Student: The target is a hydrolase from Oceanospirillales, possibly a single domain of it: MSKQEKGYQVIIFDWDGTLVDSTGRIVDSMQRAARDIGLAEVPDSAVQNIIGLGLPEAIKTVWPDIHADQLPVMSAAYAHYFVVDSQVGMDFFPEARDMLERLRSNYRLAVATGKSRKGLDRMLDDMAIRHCFDITRCADETKSKPNPQMLKEILVELDLQPEQALMVGDTSYDLDMAKAIGMDSVGMSHGAHDESVLLACGPRAICHSIQELELWIGTHG

The starting binder is: SRRSRSRRERKREAALDALFDLMLLLARLARDNDDDDGDDPDSPLLRAILKALLQQIAQFIQDWFF

Here is the predicted structure of the unmutated complex.
């Protein structure tokens, strides 16, 4: 008799800090942009803590006194350093590409990300991984995490209920987003938020690597 | 052709770099003029012009990436 009790139909991933080891590049690009426009100096951890939010929300969280006229300049500078003039590399976490290729045999796969549509599409093309995902949602298309709207849109498109889905993310924004609609979640401790922050959100598990995640899914998914 | 698209990509990146440099220059000039609290009659007009240009360039760069 099968020991599978949940029977997930879709696995929904965050991108940055979950599948792609990009938190260093994000922090570097944002700090360079902030310095260029004269924003107050902050520790790297303050920037790391907002990875996963949409860009306007992230900037206002780290720099709440930012003037409205500076926000578009900050956003443009960040985009330039991240896309054009990056000094920090990024790639999939070890085993992530291979895991996605294996999982698609048994699950539909989706992305729910704080990135913009153009940002995600650029990554999907550059990394040649678009074929693995049945649907994606981005922060500029919907409401920012932890609002569950992007998960609801994914479920509607796939004709699924929250109990048939698993959210995988590396921040409280991901896990709280899933919790808001009763969707199960797994936290990834290799990304932006520490294990203690993730545990407080009540995920089904915390995994420390892609290899551990794939084992967990094979046992419980 | 692939070669033709590569050349276009390099031109686009060079243009975006130039616009980014201009954006940062305008942002610096706008900050310097905001700190000028003197009686210069041209200061409010210059400040308005710099702010308008800065916002247009920043919006253009954002539209390329977002």
């Amino acid at each position: 008799m099968s020991k599978q009790e949940k029977g997930y139909q879709v696995i929904i991933f965050d991108w940055d800090g979950t599948l792609v080891d990009s938190t260093g590049r994000i922090v570097d690009s944002m700090q360079r942009a902030a310095r260029d426009i004269g924003l107050a100096e902050v520790p790297d951890s303050a920037v790391q803590n907002i990875i996963g939010l949409g860009l306007p929300e992230a900037i206002k969280t780290v720099w709440p006194d930012i003037h409205a006229d500076q926000l578009p300049v900050m956003s443009a500078a960040y985009a330039h350093y991240f896309v054009v003039d990056s000094q920090v590399g990024m790639d999939f976490f070890p085993e992530a590409r291979d895991m996605l290729e294996r999982l698609r045999s048994n699950y539909r796969l989706a992305v729910a990300t704080g990135k913009s549509r153009k940002g995600l599409d650029r990554m999907l093309d550059d990394m040649a991984i678009r074929h693995c995902f049945d649907i994606t949602r981005c922060a500029d298309e919907t409401k920012s995490k932890p609002n569950p709207q992007m998960l609801k849109e994914i479920l509607v498109e796939l004709d699924l209920q929250p109990e048939q889905a698993l959210m995988v993310g590396d921040t409280s924004y991901d896990l709280d987003m899933a919790k808001a609609i009763g969707m199960d979640s797994v936290g990834m401790s290799h990304g932006a938020h520490d294990e203690s922050v993730l545990l407080a959100c009540g995920p089904r598990a915390i995994c420390h690597s892609i290899q551990e995640l794939e084992l967990w899914i094979g046992t419980h998914g | 052709s692939r070669r033709s698209r590569s050349r276009r990509e390099r031109k686009r990146e060079a243009a975006l770099d130039a616009l980014f440099d201009l954006m940062l220059l305008l942002a610096r000039l706008a900050r310097d003029n905001d700190d000028d609290d003197g009686d210069d009659p041209d200061s409010p007009l210059l400040r308005a012009i710099l702010k308008a240009l800065l916002q247009q360039i920043a919006q253009f760069i954002q539209d390329w990436f977002f």

Where do they meet?

Tutor: Mainly along the target helix running from Asp69 to Val84, with Asp36 and Ile37 on one side and Leu55, Ser116 and Lys118 near the binder's tail. The binder lays two helices against this site. Structures and binding changes alike are computed, not measured, with a model rating each variant's interface. Each trial mutates the best design so far, called the reference.

Student: What happens in the first trial, with L54F and I61A?

Tutor: The variant scores far below the reference. In the binder's second helix, Leu54 rests on target Val73 and Ile61 on target Ala76. The variant cannot be placed reliably, so its contacts are unknown. The ring may crowd the interface, or alanine may leave a gap.

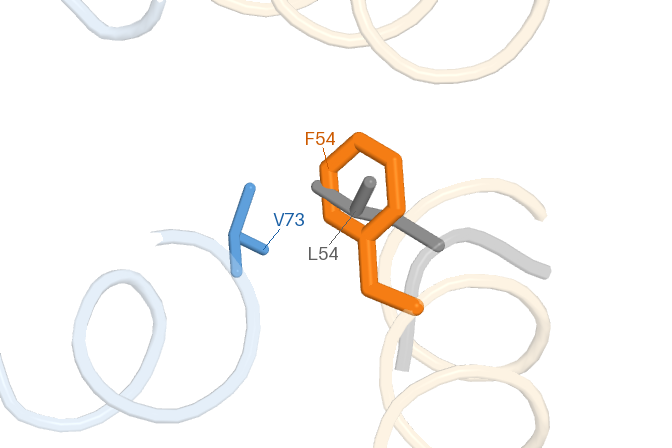
L54F near target Val73, overlaid on the earlier design's pose, with the old side chain gray, the new one orange and the target blue. These views use one predicted model apiece and draw its polar contacts as dashes; only those that persist from model to model count as bonds in the text.

Student: And F65L, near the end of that helix?

Tutor: The modelled interface improves, making this the reference. Leu65 keeps the phenylalanine's contacts with target Ala79, Val83 and Val84, adds His80, and forms a backbone hydrogen bond to Arg122. A smaller hydrophobic side chain may let the helix end settle more closely.

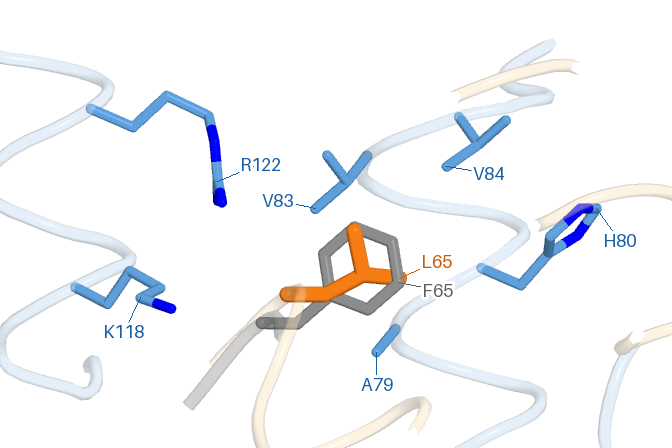
F65L with target Ala79, His80, Val83, Val84, Lys118 and Arg122.

Student: What about F20Y and A27V in the first helix?

Tutor: Predicted binding is improved, and both carry forward. Tyr20 keeps the ring against target Ala77, His80 and Tyr81 and adds a hydrogen bond to Asp36, which its hydroxyl is suited to donate. Val27 grazes target Val73, where alanine had no lasting contact. The new bond is a plausible cause, but neither mutation is tested alone.

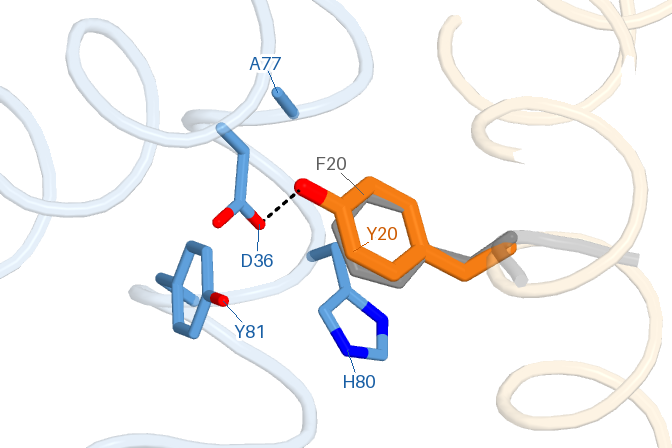
F20Y with target Asp36, Ala77, His80 and Tyr81.

Student: How do L16F and F66W fare?

Tutor: The modelled interface deteriorates sharply. Binder position 16, in the first helix, contacts target Val84 either way. The terminal Phe66 lies against target Leu55, Tyr78, Ala79 and Val83, with a backbone hydrogen bond to Ser116. Trp66 loses these and only skims Lys118 and Gly119. Tryptophan may be too bulky there, though Phe16 could contribute.

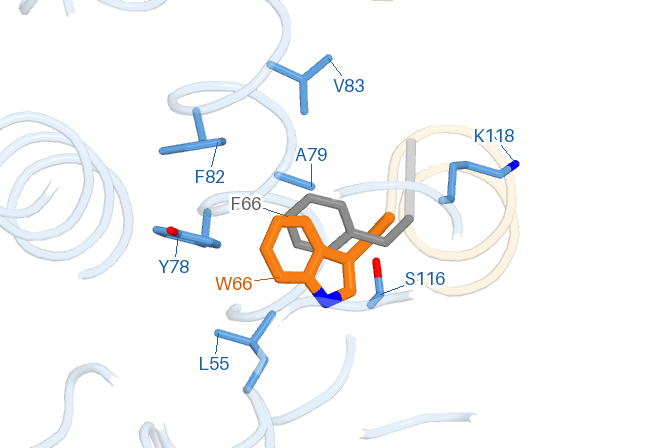
F66W with target Leu55, Tyr78, Ala79, Val83, Ser116 and Lys118 among the surrounding residues.

Student: Next come E13Y and Q62I, one in each helix.

Tutor: Together they score above the reference and replace it. Tyr13 sits against target Val84, which the glutamate hardly reached. Gln62 contacts only Ser75 on the target in that reference, while Ile62 covers Pro72, Ser75 and Ala76. Binder Gln55 also gains contact with target Asp69. Both mutations bring more hydrophobic side chains to largely nonpolar surfaces, so either could help.

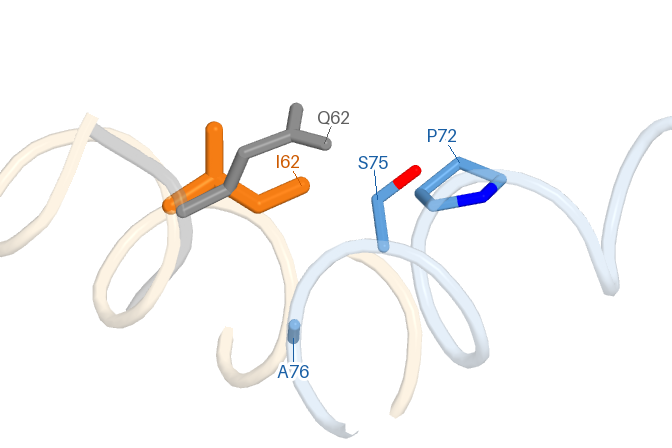
Q62I with target Pro72, Ser75 and Ala76.

Student: What do I61L and I62A do?

Tutor: Predicted binding is reduced. Leu61 has only a faint contact with target Ala76, and Ala62 keeps Ala76 but gives up Pro72 and Ser75. Elsewhere, binder Met23 loses target Ala77, and binder Lys51 loses its salt bridge to target Asp69. Changing the shape and size of these neighbours probably loosens the fit more widely.

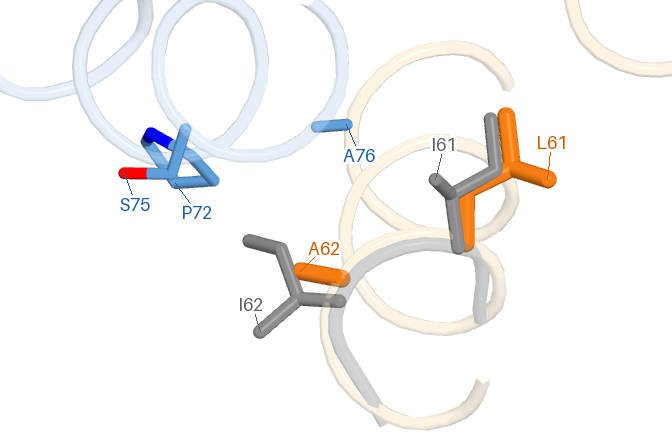
I62A and I61L with target Pro72, Ser75 and Ala76.

Student: And L24I, in the first helix?

Tutor: It scores about level with the reference, which stays. Leu24 leans on target Asp36, whereas Ile24 only brushes Asp36 and Ile37. The exact shape here seems to matter little.

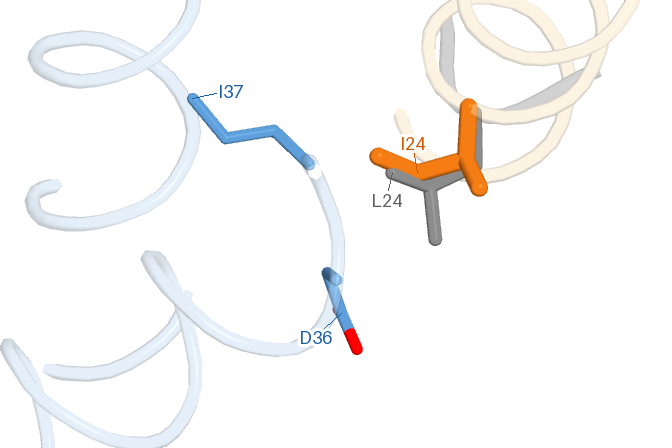
L24I with target Asp36 and Ile37.

Student: What follows from D17N and Y20Q?

Tutor: Predicted binding is greatly reduced, and no dependable placement emerges. Binder Asp17 only grazes target His80 and Val84, but Tyr20 supplies both ring packing and the bond to target Asp36. Glutamine can form hydrogen bonds but lacks that broad face, making it the likelier cause, although the pair isn't separated.

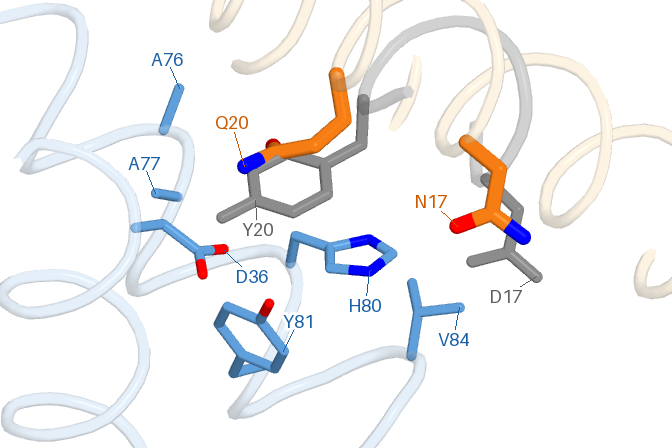
Y20Q and D17N with target Asp36, Ala76, Ala77, His80, Tyr81 and Val84.

Student: How about D17R with F66M?

Tutor: The modelled interface improves, giving a new reference. Arg17 reaches farther than aspartate, lying against target Val84 and hydrogen bonding to its backbone. Met66 loses target Tyr78 but retains Leu55, Ala79 and the backbone bond to Ser116. The added contacts suggest arginine helps, though methionine's flexibility might too.

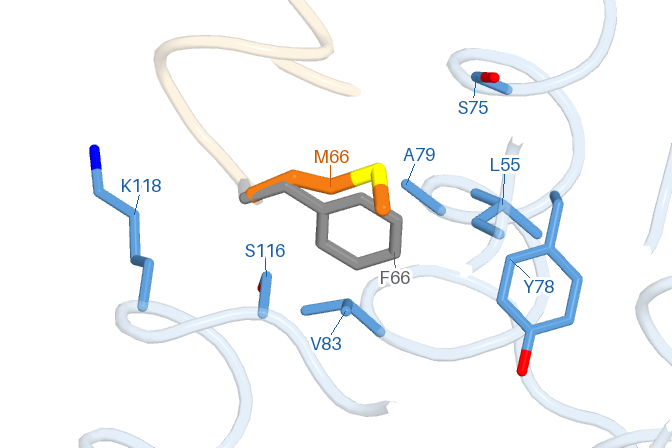
F66M with target Leu55, Ser75, Tyr78, Ala79, Val83, Ser116 and Lys118.

Student: What does L54R do?

Tutor: Predicted binding is essentially unchanged, so Leu54 stays. Arg54 still contacts target Val73, as its long aliphatic stem allows, and adds a salt bridge to Asp69. Meanwhile binder Met23 loses target Ala77. These may cancel, or an exposed salt bridge may be worth little.

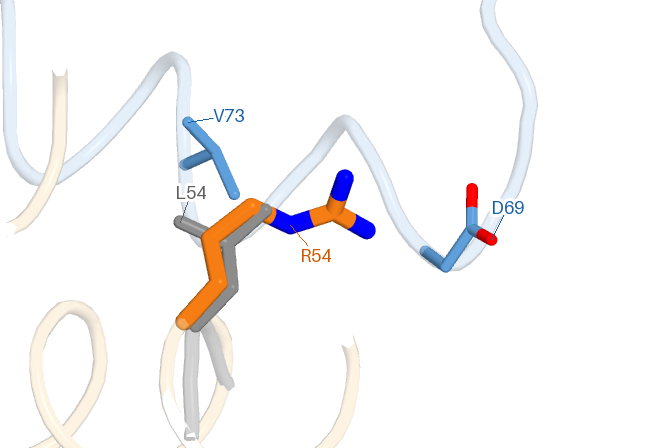
L54R with target Asp69 and Val73.

Student: And R2L with M66V, at opposite ends of the binder?

Tutor: The pair scores much like the reference and is not kept. Position 2 has no stable target contact either way. Val66 loses methionine's packing against target Leu55 and Ala79 but preserves the backbone bond to Ser116. That bond may matter more than the packing, which would also fit the tryptophan result.

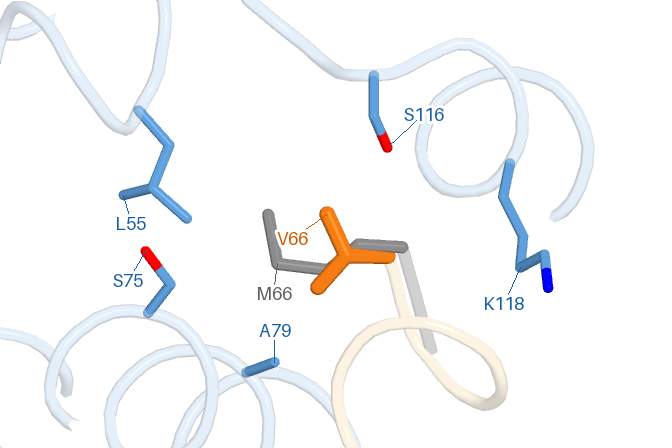
M66V with target Leu55, Ser75, Ala79, Ser116 and Lys118.

Student: What if R2L accompanies L24I?

Tutor: The modelled interface holds steady, and so does the reference. Binder Leu2 stays clear of the target, and Ile24 again trades leucine's contact with target Asp36 for light touches on Asp36 and Ile37.

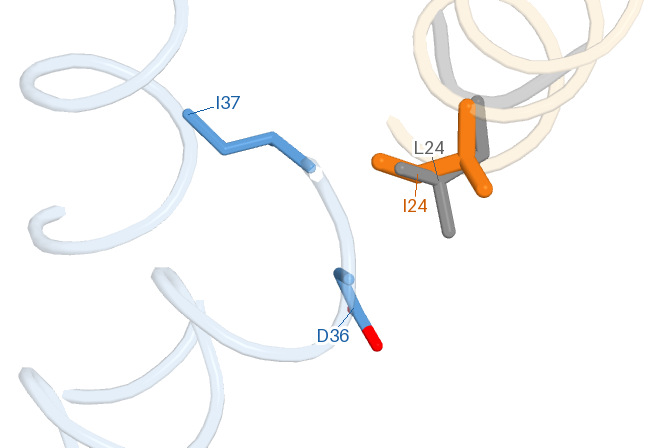
L24I with target Asp36 and Ile37.

Student: And A52T with M66V?

Tutor: Predicted binding is about the same, so neither is adopted. Position 52, in the binder's second helix, has no persistent target contact with either residue. Val66 again sheds the packing while keeping its bond to target Ser116.

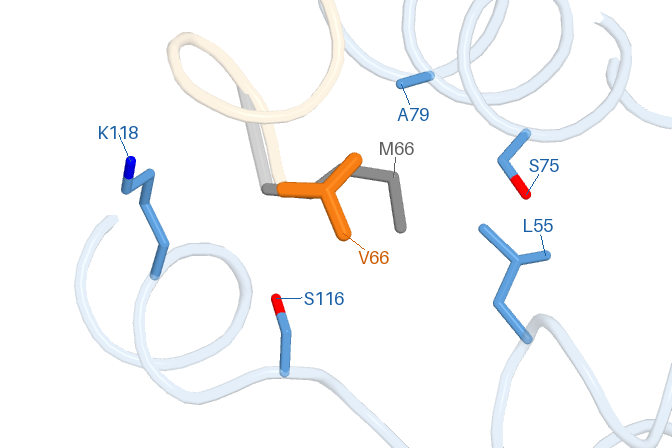
M66V with target Leu55, Ser75, Ala79, Ser116 and Lys118.

Student: What about S6T?

Tutor: It scores on a par with the reference and is left behind. Early in the binder's first helix, neither residue engages the target, so an extra methyl group presumably has little to affect.

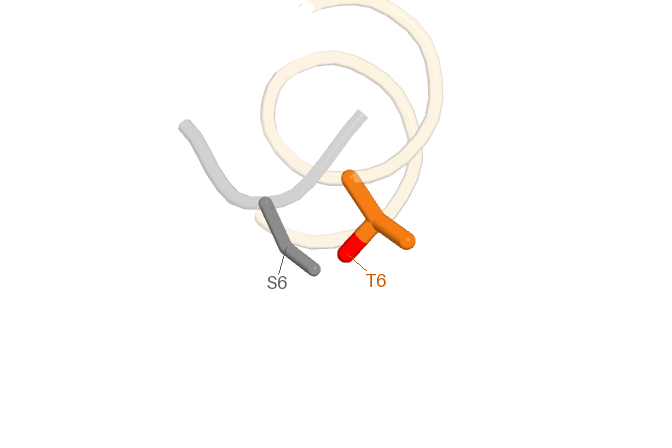
S6T, with no target residue near enough to draw.

Student: And Q55N, in the second helix?

Tutor: Predicted binding is effectively unchanged, and Gln55 remains. It lies against target Asp69 and hydrogen bonds to its backbone, while the shorter asparagine merely grazes Pro72. The contacts don't explain why that loss costs so little.

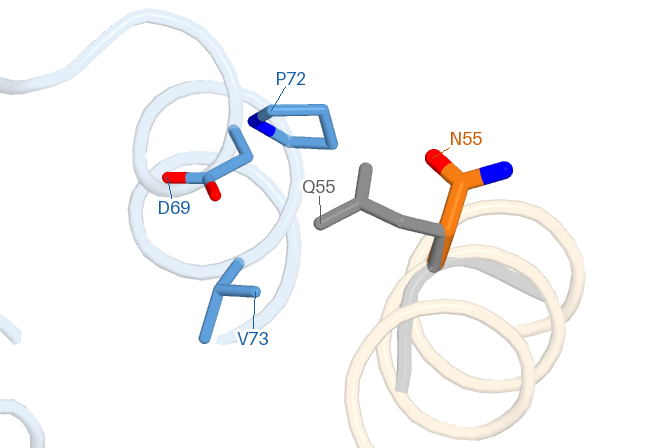
Q55N with target Asp69, Pro72 and Val73.

Student: Which design is best overall?

Tutor: The one carrying E13Y, D17R, F20Y, A27V, Q62I, F65L and F66M. It scores far above the start, and its interface is confidently predicted. Its sequence is: SRRSRSRRERKRYAALRALYDLMLLLVRLARDNDDDDGDDPDSPLLRAILKALLQQIAQFIIDWLM

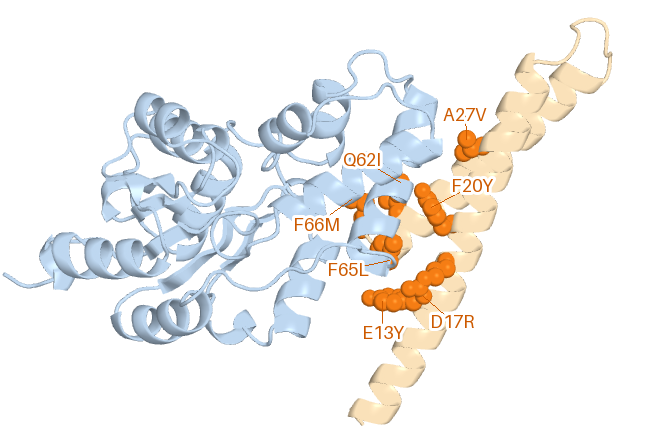
The final complex, with the target pale blue, the binder pale orange and side chains differing from the start as orange spheres.

Student: So what does this target want from a binder?

Tutor: The predictions favor close hydrophobic coverage of the target's Pro72 to Val84 stretch, with polar bonds at the margins. On the binder's first helix, that means an aromatic at 20, with tyrosine able to reach target Asp36, and Tyr13, Leu16 and a long Arg17 around target Val84. On the second, it means isoleucines at 61 and 62 over target Ala76, and leucine rather than phenylalanine at 65. Binder position 66 accepts methionine or valine, both keeping the backbone bond to target Ser116.

Binder positions 2, 6, 24, 52 and 55 tolerate the substitutions tried, and extra charge pairing from 54 brings no predicted gain. The predictions disfavor removing the ring at 20, shrinking or reshaping 61 and 62, and adding aromatic bulk at 16, 54 or 66, though each warning comes from paired mutations.